# Designing an antibody Fv against a Pseudomonas TonB family protein

The target was an energy transducer of the TonB family from an unclassified Pseudomonas, and the sequence used may cover only one domain. The site consisted mainly of a helix, with a neighboring strand and nearby loop residues.

Target sequence: SSAPAAPAAAAVSSSASQAAKQSWQSHLLGHLARYKRYPEHARRRGIEGTSQVRFRLDGHGRVLSVALARSSGNAALDRATLAMIRRASPVPKPPAELLNGDHLEIVAPFIYNLERG

Starting Fv: VH: EVQLLESGGGLVRPGGSLRLSCAASEFTSSDKAMVWVRQAPGKGLEWVSAIEGGNGNTYYADSVKSRFTISRDNSKNTLYLQMNSLRAEDTAVYYCARDEDDTFGYFILWGRGTLVTVSS VL: QSVLTQPPSVSAAPGQKVAVSCSGSSSDFEFQFVSWYQQLPGTAPKLLIYDNNQRPSGIPDRFSGSKSGTSATLGITGLQTGDEADYYCGTEDPLRARLVFGGGTRLTVL

Folding the sequences together gives this model.
């Protein structure tokens, strides 16, 4: 016996570009995580939060500029996030199709959580 | 507690060289950034150089770039500043300081300074 | 290059309050993080304020920091004669890992 046919889903031919972007963003975030360091004084005080950062890359993955898009509400976490991005340059080379000319802008969240014991 | 003590200052003629040392009194982690800051007589503080914790990347003020080299010997718990091609404007008390994180914004621990005089 | 401008001196009587200003010269100042240092005569600098408004352990709460726009302020209340010192603001440029200090402000307590 056969199951009912699933609804047809149209695949957009441009979705390969979106998939490449998502794959590269996953690699980027994995790369950045290796340079993430929780500020020791923030950890001791139990400070948590999320910084959103806008940064611009060249075609080789070098960080050209960095700025806060949204503060975590705590300067220590925001400063640590900006410093992490500096330390991590160059990042994984962005796919050429994502570049706007010779650069790419990214906004990404960076989460600081404390684990129990 | 950990203390920092600078040494190696002295009188030197223009064009000469000196190496400053900044020794920690006890073992200390290499994961903390360290800096050199100088103060000319009667003047304010001027950042000279920094070395990051972890990756050891180095940074220099434009006024000393290419003439000064910061380095760290973790086995000796000692920070160095090699100063070459010294000029009269390099005359200052030189302080070392340690960041409590691996960035450069939180300098709790300072040495007491060592005087470098560059004079003919 | 960033420049931090401080008044060369301020003064006030014991028990009063004073503010020491620090003005940034670049558009990036809004995104920089400000520290404040006290330097008593003949001594190394001592950190009073980091990350714009945070106090290290051991710094009394009569020292405070704030930052908005292109300027930062160190506030000192309940002035004591022992507060007479030079005060420096400093910033980090997060992208270039550069540090900049202001020219310093001499506080006189009269």
């Amino acid at each position: 016996s056969s199951a009912p046919a699933a609804p047809a889903a149209a695949a957009v031919s441009s979705s390969a570009s979106q998939a490449a972007k998502q794959s590269w963003q996953s690699h980027l975030l994995g790369h950045l995580a290796r340079y993430k360091r929780y500020p020791e004084h923030a950890r001791r005080r139990g400070i948590e939060g999320t910084s959103q950062v806008r940064f611009r890359l060249d075609g080789h993955g070098r960080v050209l500029s960095v700025a806060l898009a949204r503060s975590s509400g705590n300067a220590a976490l925001d400063r640590a996030t900006l410093a992490m991005i500096r330390r991590a340059s160059p990042v994984p080379k962005p796919p050429a199709e994502l570049l706007n000319g010779d650069h790419l802008e990214i906004v990404a969240p960076f989460i600081y959580n404390l684990e129990r014991g | 507690e950990v203390q920092l003590l600078e040494s190696g200052g002295g009188l030197v003629r223009p064009g000469g060289s000196l190496r400053l040392s900044c020794a920690a009194s006890e073992f200390t982690s290499s994961d903390k950034a360290m800096v050199w800051v100088r103060q000319a007589p009667g003047k304010g503080l001027e950042w000279v150089s920094a070395i990051e914790g972890g990756n050891g990347n180095t940074y220099y003020a434009d006024s000393v770039k290419s003439r000064f080299t910061i380095s760290r010997d973790n086995s000796k718990n000692t920070l160095y500043l090699q100063m070459n091609s010294l000029r009269a404007e390099d005359t200052a008390v030189y302080y070392c300081a340690r960041d409590e994180d691996d960035t450069f914004g939180y300098f709790i621990l300072w040495g007491r300074g060592t005087l470098v005089t560059v004079s003919s | 290059q960033s420049v931090l401008t401080q008044p060369p001196s301020v003064s006030a009587a014991p028990g009063q309050k004073v503010a020491v200003s620090c003005s940034g010269s670049s558009s990036d100042f809004e995104f920089q993080f400000v520290s404040w240092y006290q330097q008593l005569p003949g001594t190394a600098p001592k950190l009073l304020i980091y990350d714009n408004n945070q106090r290290p352990s051991g710094i009394p709460d009569r020292f405070s920091g704030s930052k908005s726009g292109t300027s930062a302020t160190l506030g000192i209340t309940g002035l004591q004669t022992g507060d007479e010192a030079d005060y420096y603001c400093g910033t980090e440029d997060p992208l270039r890992a550069r540090l900049v200090f202001g020219g310093g402000t001499r506080l006189t307590v009269l």

All structures were computed, and every effect on binding was a judgment drawn from a predicted interface, with nothing measured. Binder residues carry H: for the heavy chain or L: for the light chain, and residues without a prefix belong to the target. Numbering runs sequentially along each chain and follows no antibody scheme. Each design was made from, and compared with, the best one so far, called the template.

## CDR-L3 and the target helix

With L:E92P + L:P94T installed, the Fv was predicted to be a better binder. L:Pro94 had rested against Leu82 and made a backbone hydrogen bond to Arg86. L:Thr94 kept both interactions and also packed against Arg86. L:Glu92 had only grazed Arg79, and the proline replacing it made no lasting contact.

Moving the proline may have reshaped the loop to fit the helix more closely, but neither substitution was tested alone. Both were carried forward in the new template.

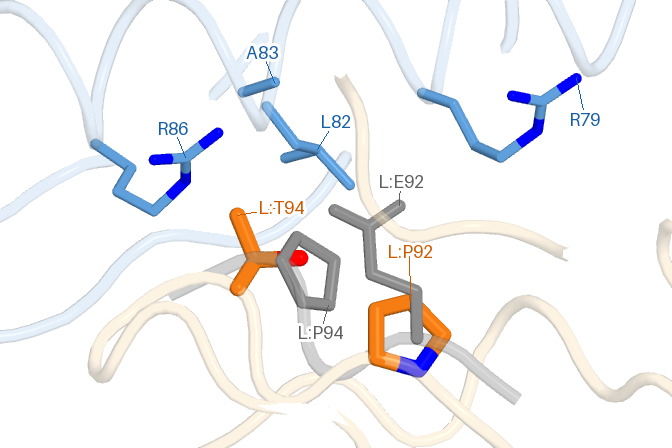
L:E92P + L:P94T near Arg79, Leu82, Ala83 and Arg86, with old side chains in gray, new ones in orange and target residues in blue. Only one of the repeated predictions is pictured each time, with dashes for its possible hydrogen bonds; some don't hold up in repeat predictions, and the text doesn't count them.

## The heavy-chain loops and CDR-L2 around Arg79

Modeling suggested that H:Y59D + H:D101G greatly loosened binding relative to the template. H:Tyr59 in CDR-H2 had just brushed Arg86, whereas H:Asp101 in CDR-H3 had formed a salt bridge with Arg79. The altered Fv could not be placed reliably on the target. Glycine removes the negative charge and makes a loop more flexible, so it was the likelier cause, although the pair left this unproven.

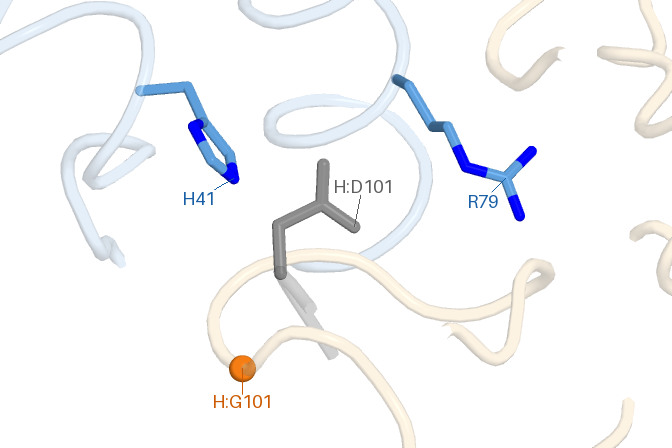
H:D101G, shown with target residues His41 and Arg79.

The single substitution H:T103V appeared to hurt predicted binding badly. H:Thr103 had hydrogen-bonded to Arg79 while lying against Arg79, Ala80 and Ala83, and with valine no dependable binding arrangement emerged. Valine has nearly the same shape as threonine but carries a methyl in place of the hydroxyl, which suggested that the hydrogen bond mattered and that filling the space was not enough.

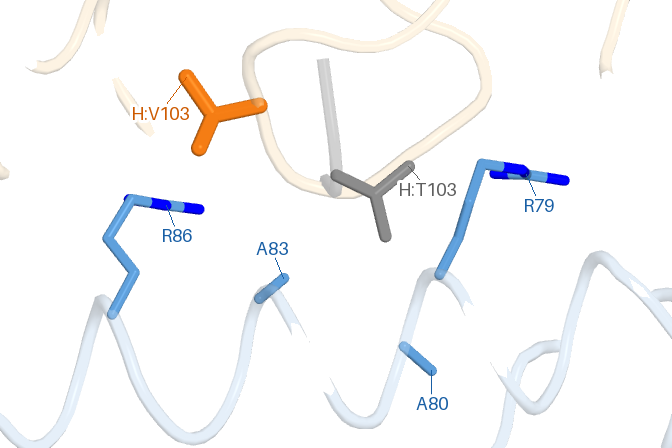
H:T103V laid onto the template's pose, beside Arg79, Ala80, Ala83 and Arg86.

H:Y106F + L:D51Q was expected to weaken the complex severely. In the template, H:Tyr106 leaned on Arg79, while L:Asp51 in CDR-L2 formed a salt bridge with the same arginine and touched Ala75. The variant's position on the target was too uncertain for its contacts to be read. Phenylalanine keeps the ring and loses only a hydroxyl, whereas glutamine gives up the charge and is longer than aspartate. The lost salt bridge was a plausible explanation, but the two effects were not separated.

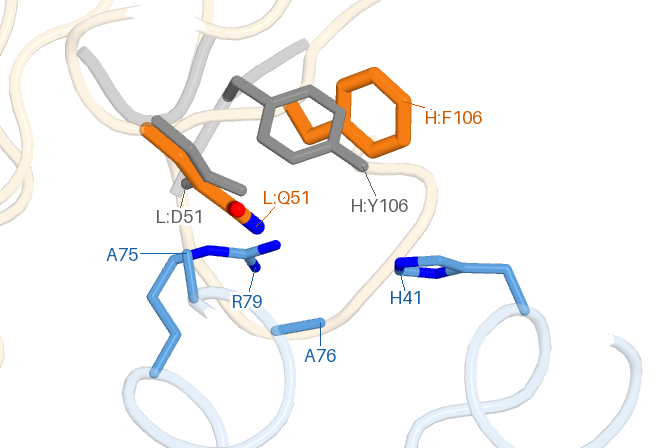
H:Y106F + L:D51Q laid onto the template's pose, with His41, Ala75, Ala76 and Arg79.

## CDR-L1 and CDR-L2 near Ala75

Carrying L:F33M, the Fv was predicted to be a poorer binder. The ring of L:Phe33 had spanned Ala75, Asp78, Arg79 and Leu82 along one face of the helix, and methionine reached only Ala75. A slim, flexible side chain probably could not replace that broad aromatic surface. Elsewhere, H:Asp102 gained packing against Arg37 and H:Phe104 against Arg86, but these did not make up the difference.

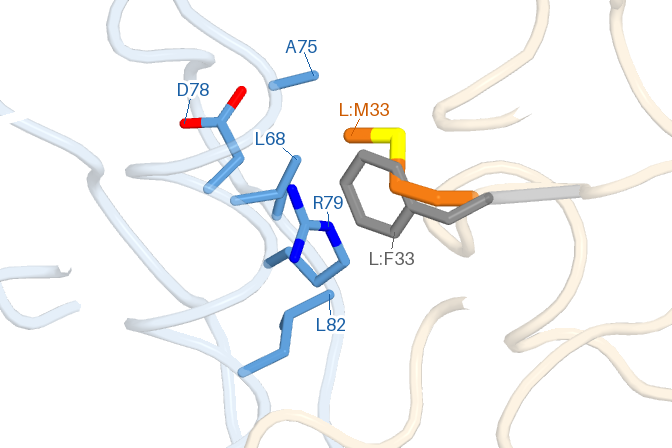
L:F33M with Leu68, Ala75, Asp78, Arg79 and Leu82 of the target.

The model indicated much looser binding for L:D51P than for the template. The aspartate's salt bridge to Arg79 and its contact with Ala75 gave way to a complex with no well-defined arrangement. Proline cannot pair with a positive charge, and its ring restricts the backbone, so loop distortion may have added to the loss of the salt bridge.

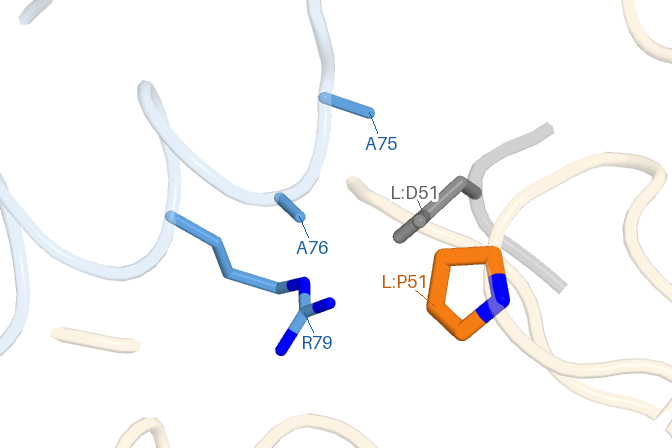
L:D51P next to Ala75, Ala76 and Arg79.

## CDR-H3 between Arg37 and Arg79

In the prediction, H:D102G + H:T103S seemed to do serious harm to binding. H:Asp102 had formed a salt bridge with Arg37 in a target loop, and H:Thr103 had held Arg79 by a hydrogen bond while packing along the helix. No trustworthy pose was found for the variant. Glycine removes the acid, and serine keeps a hydroxyl but loses threonine's methyl group. Either change, or a more mobile loop arising from both, could have been responsible, so the effect of serine alone remained unknown.

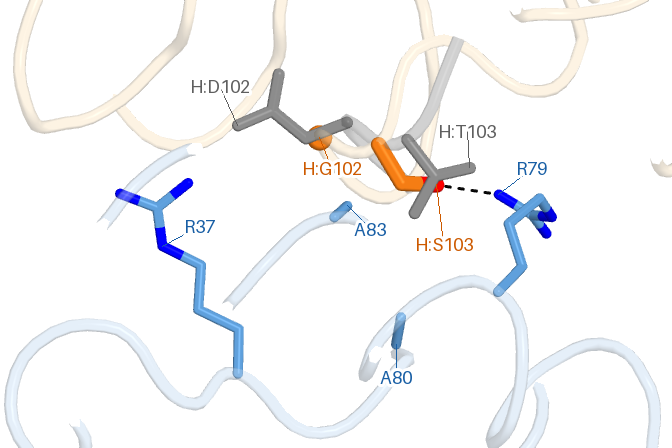
H:D102G + H:T103S, shown with Arg37, Arg79, Ala80 and Ala83.

H:Y106K was expected to leave the complex far weaker. Tyrosine had lain against Arg79, and the lysine variant could not be positioned with any certainty. Aromatic rings suit the flat guanidinium group of arginine. Lysine offers no such surface and would bring a like charge close to it, and both factors may have contributed.

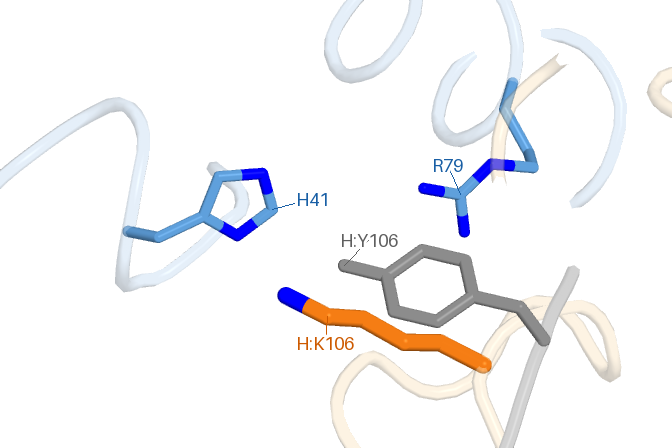
H:Y106K alongside His41 and Arg79.

## CDR-L1 by the strand, and the CDR-L2 loop

With L:Q32D in place, the Fv was computed to be a superior binder. L:Gln32 had made glancing contact with Leu68 and Leu82, and aspartate retained only a light touch on Leu68. Across the interface, H:Phe104 came to pack against Arg86. The local contacts did little to explain the gain, though an added negative charge may have suited this arginine-rich site. The design became the template.

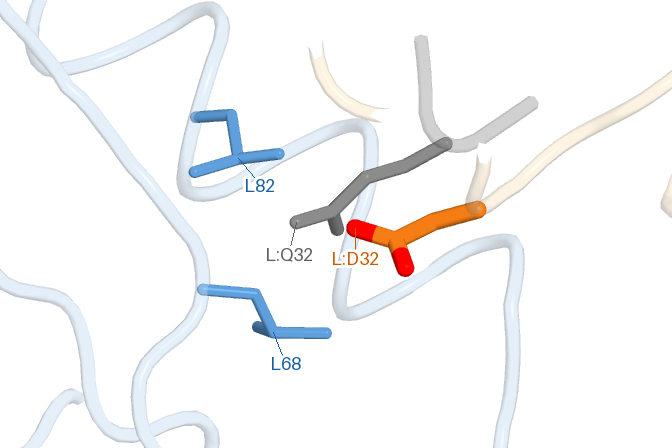
L:Q32D near Leu68 and Leu82.

The modeled complex suggested that L:Q54K tightened binding relative to that template. Neither the glutamine nor the lysine held a persistent contact with the target, so the contacts offered no explanation. The substitution was carried forward with the earlier gains.

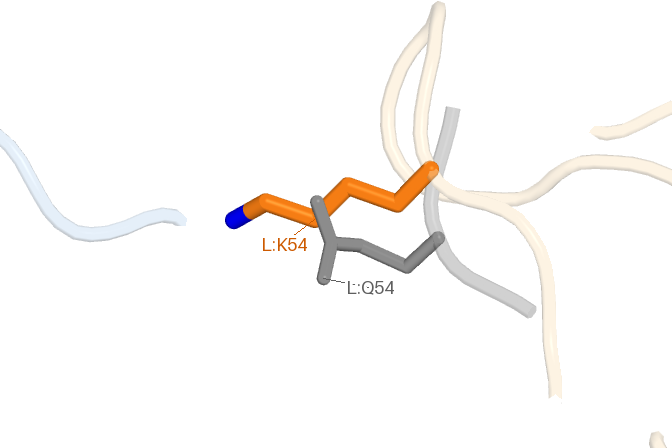
L:Q54K, with no target residue close enough to be drawn.

L:D51E looked highly damaging to predicted binding. L:Asp51 had still been touching Ala75 and pairing with Arg79, but glutamate yielded no reliable complex. It preserves the charge and adds just one methylene group, so charge alone was evidently insufficient. Together with the proline and glutamine designs, this suggested that the position needed a carboxylate at the short reach of aspartate.

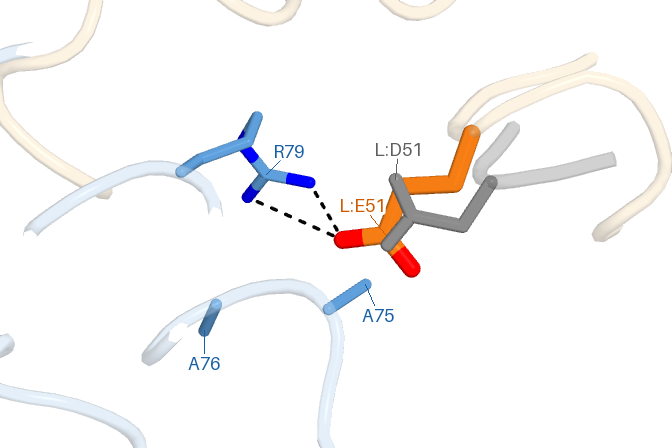
L:D51E with target residues Ala75, Ala76 and Arg79.

## The interface edges at Arg86 and Leu68

H:Y59Q was expected to leave the strength of the complex about the same. The tyrosine's faint contact with Arg86 disappeared, glutamine found no stable partner, and H:Phe104 lost its packing on Arg86. Neither contact therefore seemed essential. This tolerance fitted the idea that H:D101G had caused the earlier paired loss, although aspartate at heavy position 59 might behave differently from glutamine. The template was retained.

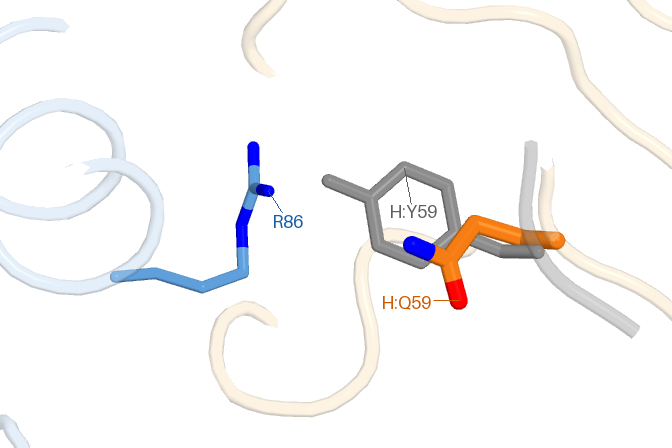
H:Y59Q beside Arg86.

With L:D32S installed, the Fv was predicted to be an inferior binder. In the current template L:Asp32 packed against Leu68, whereas serine made no consistent contact. L:Phe31 picked up contact with Leu68, but L:Phe33 lost its hold on Leu82. Aspartate had now outperformed two neutral polar residues, glutamine and serine, which was consistent with a benefit from its charge. The altered loop packing may also have counted.

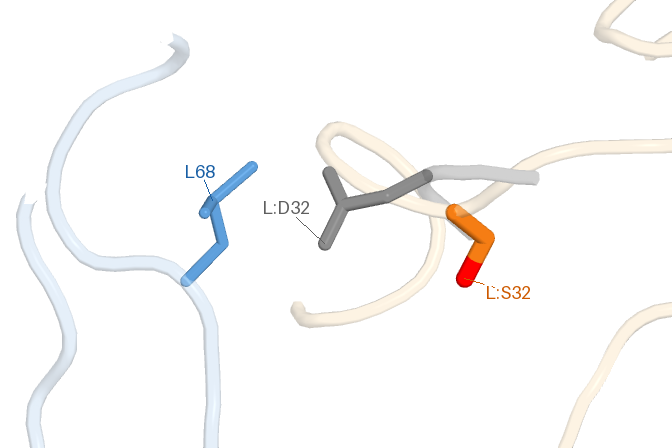
L:D32S beside Leu68.

## CDR-H3 along the helix

The modeled complex pointed to much looser binding with H:T103E. Threonine's hydrogen bond and packing with Arg79 were replaced by a salt bridge from glutamate to Arg87, farther along the helix. Other contacts shifted too: H:Asp31 met Glu40 and paired with Arg44, H:Asp101 gained a hydrogen bond to His41, and H:Phe104 left Arg86.

The new salt bridges did not compensate. As with valine, the result suggested that this position depended on threonine's particular combination of compact shape and hydroxyl group.

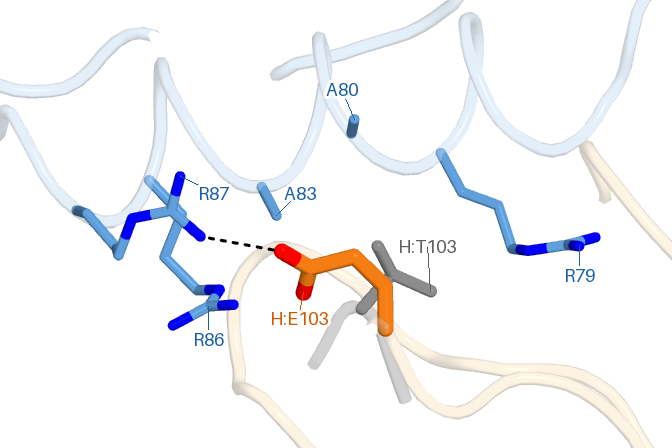
H:T103E with Arg79, Ala80, Ala83, Arg86 and Arg87.

## The whole interface

The best design overall carried L:Q32D + L:Q54K + L:E92P + L:P94T, with the heavy chain unchanged. It was predicted to bind far better than the starting Fv, and its interface was modeled with confidence.

Final Fv: VH: EVQLLESGGGLVRPGGSLRLSCAASEFTSSDKAMVWVRQAPGKGLEWVSAIEGGNGNTYYADSVKSRFTISRDNSKNTLYLQMNSLRAEDTAVYYCARDEDDTFGYFILWGRGTLVTVSS VL: QSVLTQPPSVSAAPGQKVAVSCSGSSSDFEFDFVSWYQQLPGTAPKLLIYDNNKRPSGIPDRFSGSKSGTSATLGITGLQTGDEADYYCGTPDTLRARLVFGGGTRLTVL

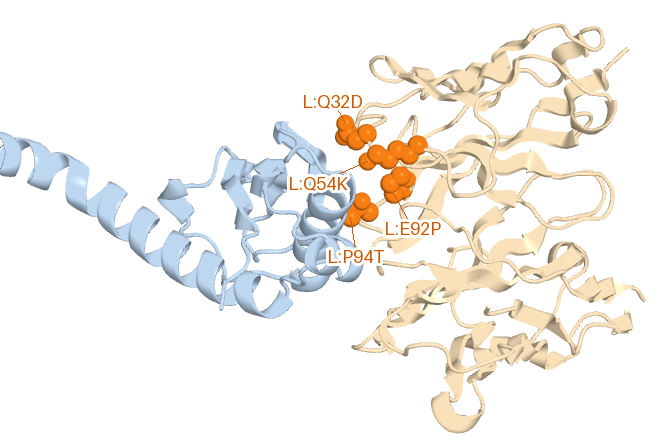
The whole final complex, with the target in pale blue, the binder in pale orange and the side chains that differ from the start as orange spheres.

The predictions favored a binder that surrounded Arg79. That meant short acids at L:Asp51 and H:Asp101, a compact hydroxyl-bearing residue at H:Thr103, and aromatic rings at H:Tyr106 and L:Phe33, the latter also covering the helix from Ala75 to Leu82. Flanking salt bridges joined H:Asp102 to Arg37 and H:Glu52 to Arg86. Support for the heavy-chain acids was less direct, because H:Asp101 and H:Asp102 were changed only alongside other residues and H:Glu52 was never varied.

Around this core, the predictions favored aspartate at light position 32 beside Leu68, and L:Pro92 together with L:Thr94, whose threonine lay against Val66 and Leu82 and kept the backbone hydrogen bond to Arg86. They also preferred L:Lys54, for no visible structural reason. They argued against removing the core acids, trading the rings around Arg79 for flexible or positive side chains, and assuming that conservative swaps there, such as aspartate to glutamate or threonine to valine, would be tolerated.